The target was the YlqD protein from Salsuginibacillus, or possibly one domain of it.

Target sequence: MKIKKQAVVKQVLTPSYREKLNEELETKRRRLQTEIEQLEFQLQQRIKENSDPKRRRFLKEKYEKEMKERKEKIERSSFQASRIEALPDDTELPVDRVDVEAHVEVGDVWDDVYQEDEIIVEDGRVKAIRKRGET

The starting binder was a 119-residue nanobody, with this sequence: QVQLVESGGGLVQAGGSLRLSCAASGYTSDILDMGWYRQAPGKERELVAGIIIATDTTYYADSVKGRFTISRDNAKNTVYLQMNSLKPEDTAVYYCAALTLFELFDDYWGQGTQVTVSS

Folding the sequences together gives this model.
């Protein structure tokens, strides 16, 4: 009888993969910085269109909240970068889960059948497939 | 899909000790590292201590080195921060954080636990 289970995909932290991760974080940071600049520009335009002090205060608070949220995301991306930098080379990093098929027969040990498999990928190639908990 | 719950915060006199706990649940095998961060009123959130799960390698901010110790219980997916020789400047909300790479650079944060050190 066939059942579905999951396998965890792990990427080996090679110099190439480390560079890819850092590039993706930098792209995220730059996008957020651009969004902050756009919000600042939009706020200035909206203030020009409104002379009422209560309306101006509301607009400022609204836009400053949006900008603060993006500044916090930039700060968190710096924490993420530092944590990734601290990881040792060749660490196997869990990055995804995929569906796989398993065959189950009468008499099988259930935990052995349902145990997650690990698919180890190194620079685009499957390096190993093993059961979770095996080294 | 990781959930973090902090506990162990409170009020303590300077020179005292507290132990914070962070219990992780959900897809805990996806966690690459766990750590403690803190934020005092009007200040930016800052690293306190962290541990890399694969190697049990620990790291600390200079301001807490020698006073704080991070550790974990593998069986319970729980990370501890032992805080000794507490100072008023250690007063902050302490957050547990976990890093995963699922959906590119996911991190997970607890709700925070208040630590107040009176002089």
């Amino acid at each position: 009888m066939k059942i579905k289970k999951q396998a965890v995909v792990k990427q080996v932290l090679t110099p190439s993969y480390r560079e890819k991760l850092n590039e993706e974080l930098e792209t995220k940071r730059r996008r957020l910085q651009t969004e902050i600049e756009q919000l600042e520009f939009q706020l200035q335009q909206r203030i020009k269109e409104n002379s009422d002090p209560k309306r101006r205060r509301f607009l400022k608070e609204k836009y400053e909240k949006e900008m603060k949220e993006r500044k916090e995301k930039i700060e968190r991306s710096s924490f993420q970068a530092s944590r990734i930098e601290a990881l040792p080379d060749d660490t196997e990093l869990p990055v995804d889960r995929v569906d796989v098929e398993a065959h189950v027969e009468v008499g099988d040990v259930w935990d052995d059948v349902y145990q997650e498999d690990e698919i180890i990928v190194e620079d685009g190639r499957v390096k190993a497939i093993r059961k979770r908990g095996e080294t | 899909q990781v959930q973090l719950v902090e506990s162990g915060g409170g009020l303590v006199q300077a020179g005292g000790s507290l132990r914070l706990s962070c219990a992780a649940s959900g897809y805990t095998s996806d966690i690459l590292d766990m750590g403690w961060y803190r934020q005092a009123p009007g200040k930016e959130r800052e690293l306190v201590a962290g541990i890399i799960i694969a190697t049990d390698t620990t790291y600390y901010a200079d301001s807490v080195k020698g006073r704080f110790t991070i550790s974990r219980d593998n069986a319970k997916n729980t990370v501890y921060l032992q805080m000794n020789s507490l100072k008023p400047e250690d007063t902050a909300v302490y957050y547990c954080a976990a890093l995963t790479l699922f959906e590119l650079f996911d991190d997970y944060w607890g709700q925070g636990t208040q630590v107040t050190v009176s002089s």

The site spanned helices and strands of the target. The helices presented hydrophobic Leu21, Leu25 and Ile84 alongside polar Arg76, Gln80 and Arg83, and a loop at Leu87 led into a strand running from Thr91 to Arg97. Numbering is sequential along each chain, with no antibody scheme applied.

All structures and binding outcomes here were computational estimates, and none was measured. Each mutant was made from the best nanobody so far, called the reference, and compared with it.

## Mutant 1: A98F

Ala98, at the base of CDR3, made a backbone hydrogen bond to the target's Arg83. A98F was strongly disfavored by the calculation and was dropped. No reliable binding pose emerged, so one can only infer that the ring was too bulky for this spot.

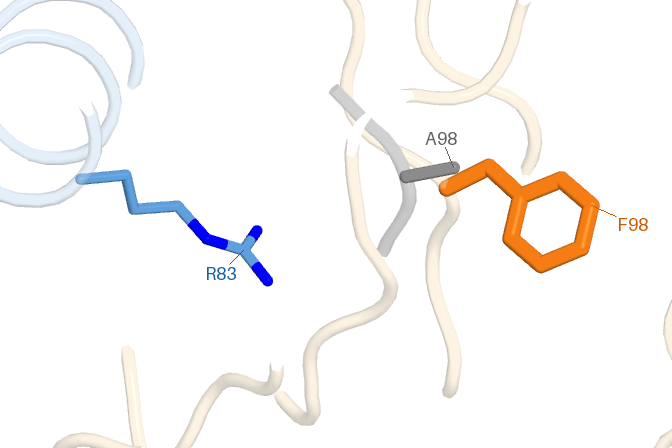
A98F near target Arg83, with the old side chain in gray, the new one in orange and target residues in blue. In every panel, a dashed line is a polar contact in that particular model; the description keeps to bonds found in a majority of the models.

## Mutant 2: D30L+D33E

In CDR1, Asp30 formed a salt bridge with target Arg97, and Asp33 with target Arg83. The pair came out ahead in the prediction and became the reference. The pose shifted: Leu30 lay against the target's Pro94, Asp96 and Arg97, while Glu33 kept the bridge to Arg83. Binder Ser29 also traded a hydrogen bond to target Arg132 for one to Glu116. Nonpolar contact along the strand may have outweighed the lost charge pair, but neither substitution was isolated.

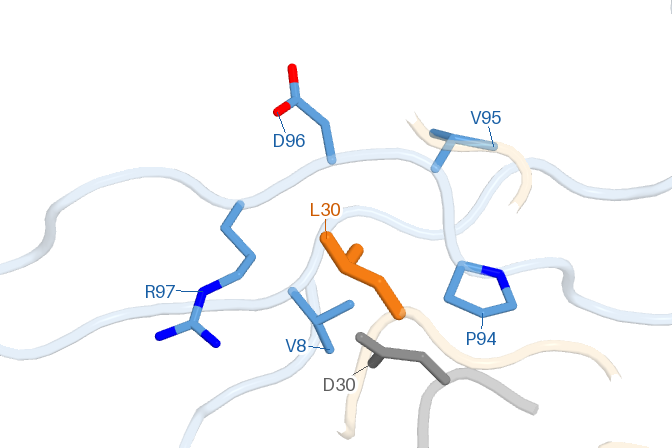
D30L beside target Val8 and Pro94 through Arg97.

## Mutant 3: L32R+Y59V

Leu32 in CDR1 rested on target Ile84, and Tyr59 in CDR2 on target Arg83. The prediction put this mutant far behind, with no trustworthy pose, and it was discarded. Placing a charge against a hydrophobic surface was a plausible cost, though losing the tyrosine ring could have contributed.

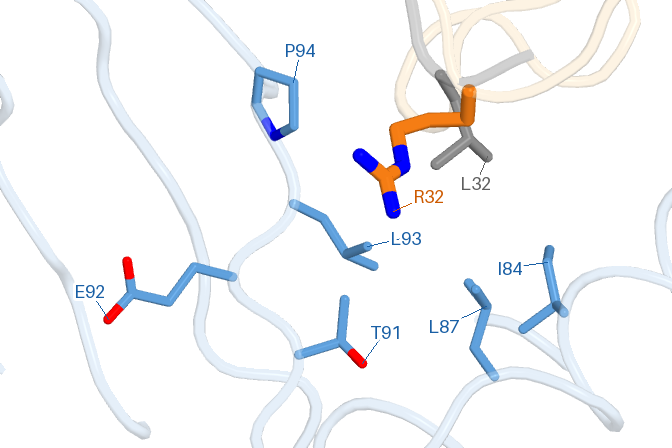
L32R among target Ile84, Leu87 and Thr91 through Pro94.

## Mutant 4: L101G+F105Y

In CDR3, Leu101 contacted the target's Leu93 and Val95, and Phe105 its Leu25 and Ile84. These substitutions were predicted to destabilize the complex, so the reference stood. Gly101 only grazed the strand, whereas Tyr105 kept the helix contacts and reached target Leu21. Lost leucine packing seemed the simplest explanation, although a hydroxyl among nonpolar groups might also have hurt.

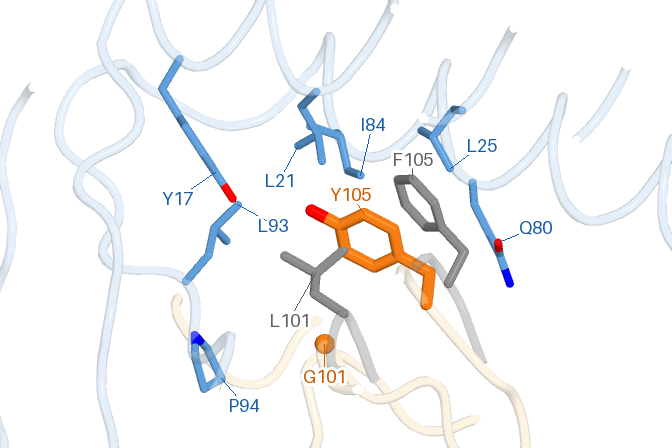
L101G+F105Y with target Leu21, Leu25, Ile84, Leu93 and their neighbors.

## Mutant 5: Y27F+F105W

Tyr27 in CDR1 leaned on target Arg97, while Phe105 sat against target Leu25 and Ile84. The calculation disfavored the combination, and it was not kept. The nanobody shifted, leaving Trp105 against target Arg76 and Phe27 hardly in contact with Arg97. Binder Leu30 also lost its contacts with Asp96 and Arg97. The indole may have been too large for the hydrophobic patch.

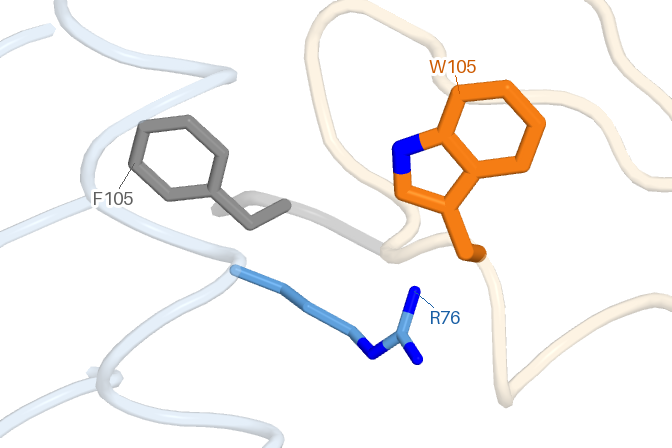
F105W near target Arg76, with the old binder overlaid on the new pose.

## Mutant 6: L104G

Leu104 in CDR3 touched the target's Glu24 and Lys28, with a backbone hydrogen bond to the latter. L104G was favored by the calculation and carried forward. Gly104 made no persistent target contact, but neighboring Phe105 gained target Leu21. Leucine was probably a poor match for charged neighbors, and glycine may have let the loop settle.

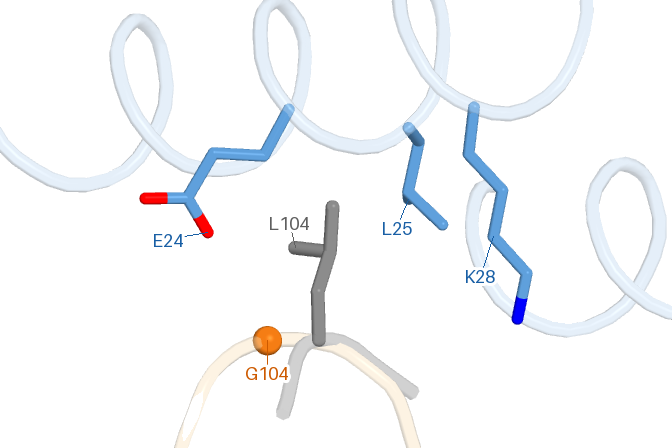
L104G beside target Glu24, Leu25 and Lys28.

## Mutant 7: I52T+D107Y

Ile52 in CDR2 contacted target Leu87, and Asp107 in CDR3 formed a salt bridge with target Arg76. This mutant came out behind in the prediction and was set aside. Thr52 hydrogen-bonded to target Arg83, while binder Tyr59 lost its own bond to that arginine. Tyr107 lay against target Arg76 and Gln80. The new contacts apparently did not repay the loss of a hydrophobic pairing and a charge pair.

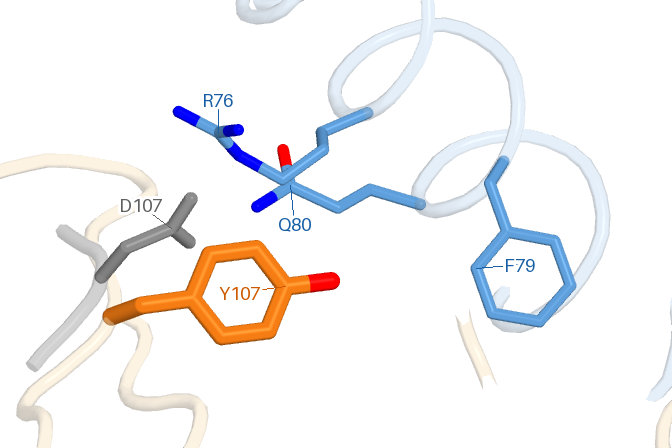
D107Y near target Arg76, Phe79 and Gln80.

## Mutant 8: L99V

Leu99 in CDR3 pressed against target Gln80. L99V was predicted to stabilize the complex and joined the reference. Val99 only brushed Gln80, and framework Glu44 picked up a contact with target Lys68. A smaller side chain may have fitted better beside the polar glutamine, but the contacts did not clearly explain the gain.

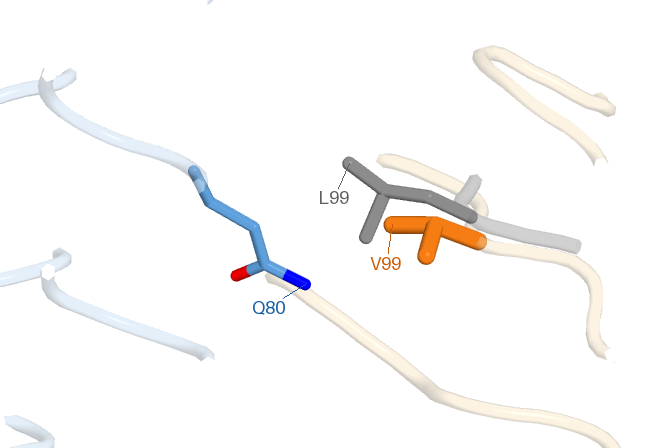
L99V next to target Gln80.

## Mutant 9: L30S+L32F

Leu30 lay along the target's Asp96 and Arg97, while Leu32 now just skimmed its Leu93. The calculation disfavored this pair, leaving the reference unchanged. Phe32 reached target Ile84, Leu87 and Leu93, but Ser30 made only faint contact with the strand. Either the leucine at 30 mattered more than the new packing, or the phenyl ring crowded its surroundings.

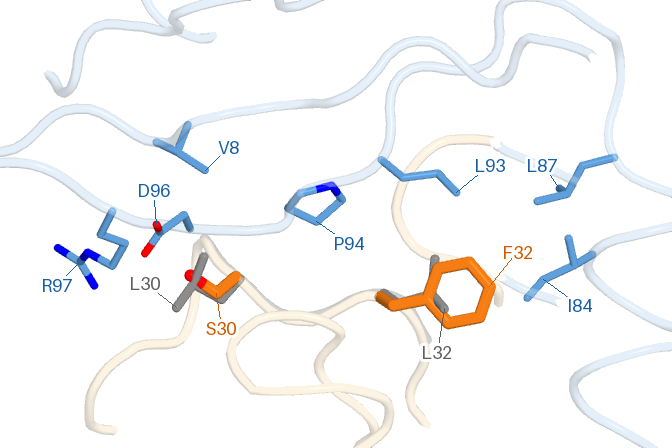
L30S+L32F with target Ile84, Leu87, Leu93, Asp96, Arg97 and nearby residues.

## Mutant 10: Y59V+F102I

Tyr59 both rested on and hydrogen-bonded to target Arg83, and Phe102 in CDR3 contacted target Asp96. In the prediction the mutant fell behind, and it was not retained. Val59 still touched Arg83 but lost the hydrogen bond, while Ile102 left Asp96 and scarcely reached target Val95. Both aliphatic replacements probably covered less surface than the rings, so either could have been responsible.

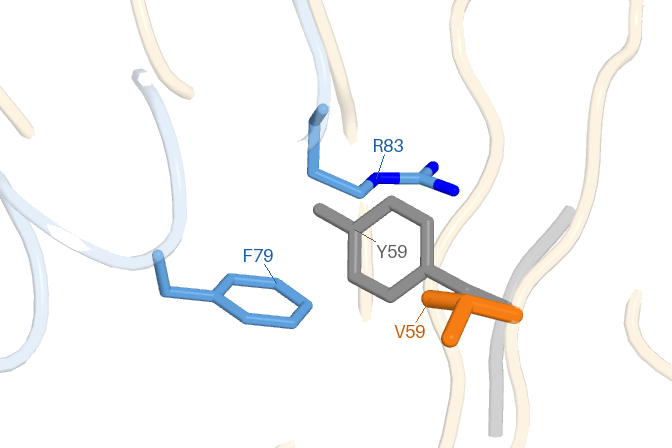
Y59V near target Phe79 and Arg83.

## Mutant 11: D56S

Asp56 in CDR2 had no lasting contact with the target. D56S left the prediction essentially unchanged, and the reference kept its aspartate. Ser56 made no lasting contact either, consistent with a position outside the interface.

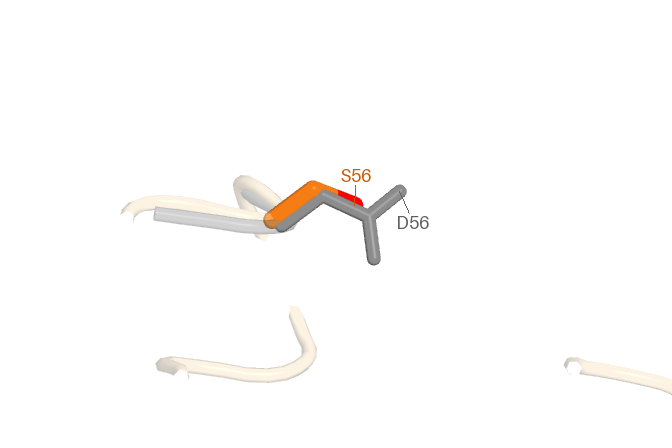
D56S, with no target residue close enough to draw.

## Mutant 12: T55K

Thr55 in CDR2 lightly touched the target's Leu87, Pro88 and Thr91. T55K was predicted to destabilize the complex severely and was dropped. With no dependable pose, the cause remained uncertain, but a long, charged side chain may not have fitted against this largely nonpolar loop.

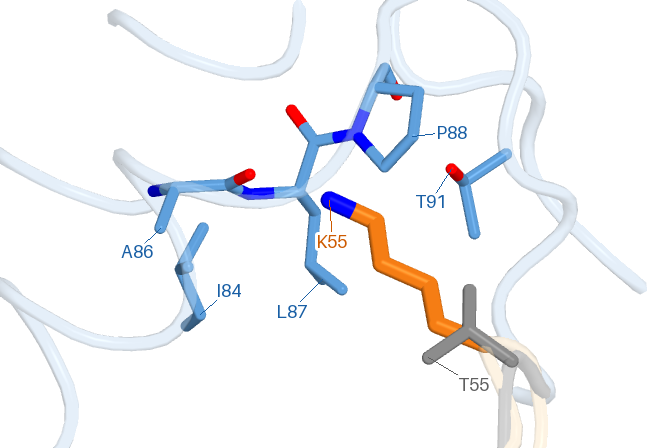
T55K overlaid on the earlier design's pose, near target Ile84, Ala86, Leu87, Pro88 and Thr91.

## Mutant 13: S29Q+E33D

Ser29 in CDR1 touched target Val8 and hydrogen-bonded to target Glu116, while Glu33 paired with target Arg83. The calculation strongly disfavored the mutant, so both residues stayed. Gln29 contacted target Val8 and Arg132 but lost the Glu116 bond, and Asp33 kept the salt bridge. The binder's framework also lost contacts with target Arg76 and Lys68. A bulkier residue at 29, a shorter reach at 33, or both may have unsettled the fit.

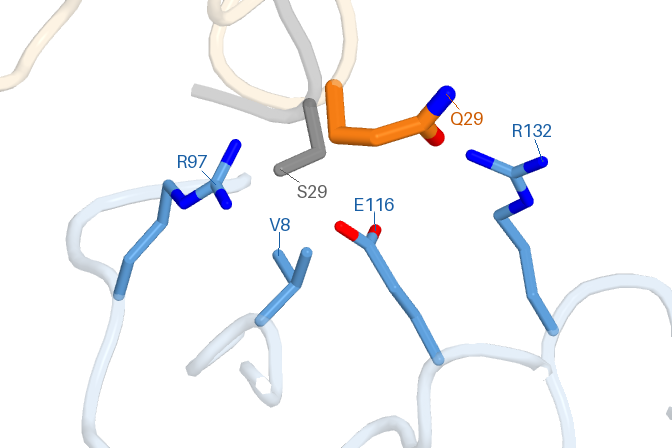
S29Q among target Val8, Arg97, Glu116 and Arg132.

## Mutant 14: D107E

Asp107 held a salt bridge to target Arg76. D107E came out ahead in the prediction and became the reference. Glu107 made the same bridge, so the contacts alone did not explain the gain. The extra methylene may have allowed a more relaxed geometry.

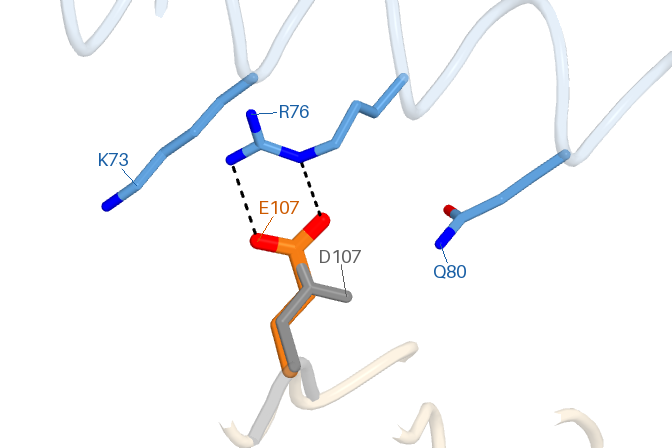
D107E near target Lys73, Arg76 and Gln80.

## Mutant 15: I52L+Y59K

Ile52 sat against target Leu87, and Tyr59 against target Arg83, to which it hydrogen-bonded. This pair landed far behind in the prediction and was discarded. Leu52 kept Leu87 and also touched Arg83, while Lys59 contacted target Phe79 and Arg83 without the hydrogen bond. Repulsion between lysine and arginine was a likely cost, though the change at 52 was not tested alone.

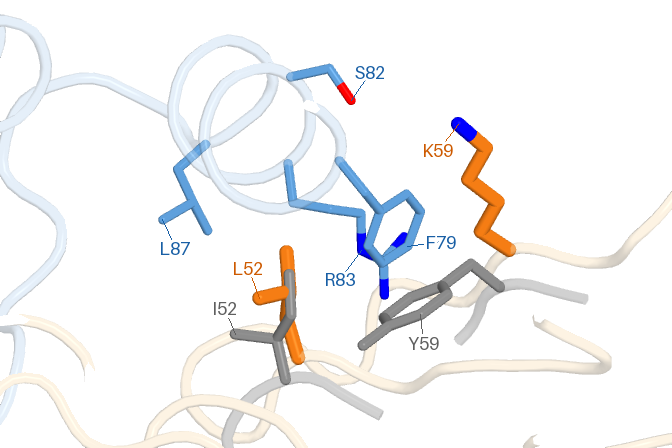
I52L+Y59K with target Phe79, Ser82, Arg83 and Leu87.

## The final design

The best design carried D30L+D33E+L99V+L104G+D107E. It came out far ahead of the starting nanobody in the prediction, with a confidently modelled interface.

Final sequence: QVQLVESGGGLVQAGGSLRLSCAASGYTSLILEMGWYRQAPGKERELVAGIIIATDTTYYADSVKGRFTISRDNAKNTVYLQMNSLKPEDTAVYYCAAVTLFEGFDEYWGQGTQVTVSS

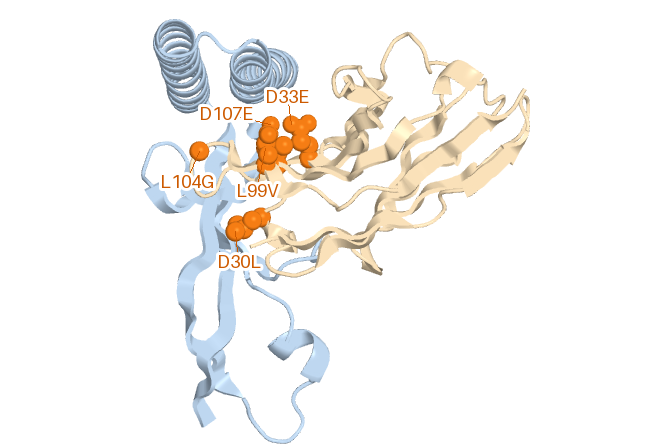
The final complex, with the target in pale blue, the binder in pale orange and the changed side chains as orange spheres.

## What this target wanted

The predictions favored hydrophobic contact on both helix and strand. Binder Phe105 covered target Leu21, Leu25 and Ile84, Leu101 met Leu93 and Val95, and Ile52 met Leu87. Binder Tyr27, Leu30 and Phe102 lined the strand at Asp96 and Arg97.

Opposite the target's Arg83 and Arg76, they favored glutamates at binder positions 33 and 107, with the clearest evidence at 107. Tyr59 supplied a ring and a hydrogen bond for Arg83, and the small Ser29 a hydrogen bond for target Glu116. Within CDR3, smaller residues were favored at 99 and 104, even at the expense of direct contacts.

The clearest things to avoid, by these predictions, were a bulky ring at binder position 98 and lysine at 55. Mutants with a positive charge at 32 or 59, a larger residue at 29 or 105, or a stripped-down side chain at 30 or 101 were also disfavored, though each of those substitutions came paired with another.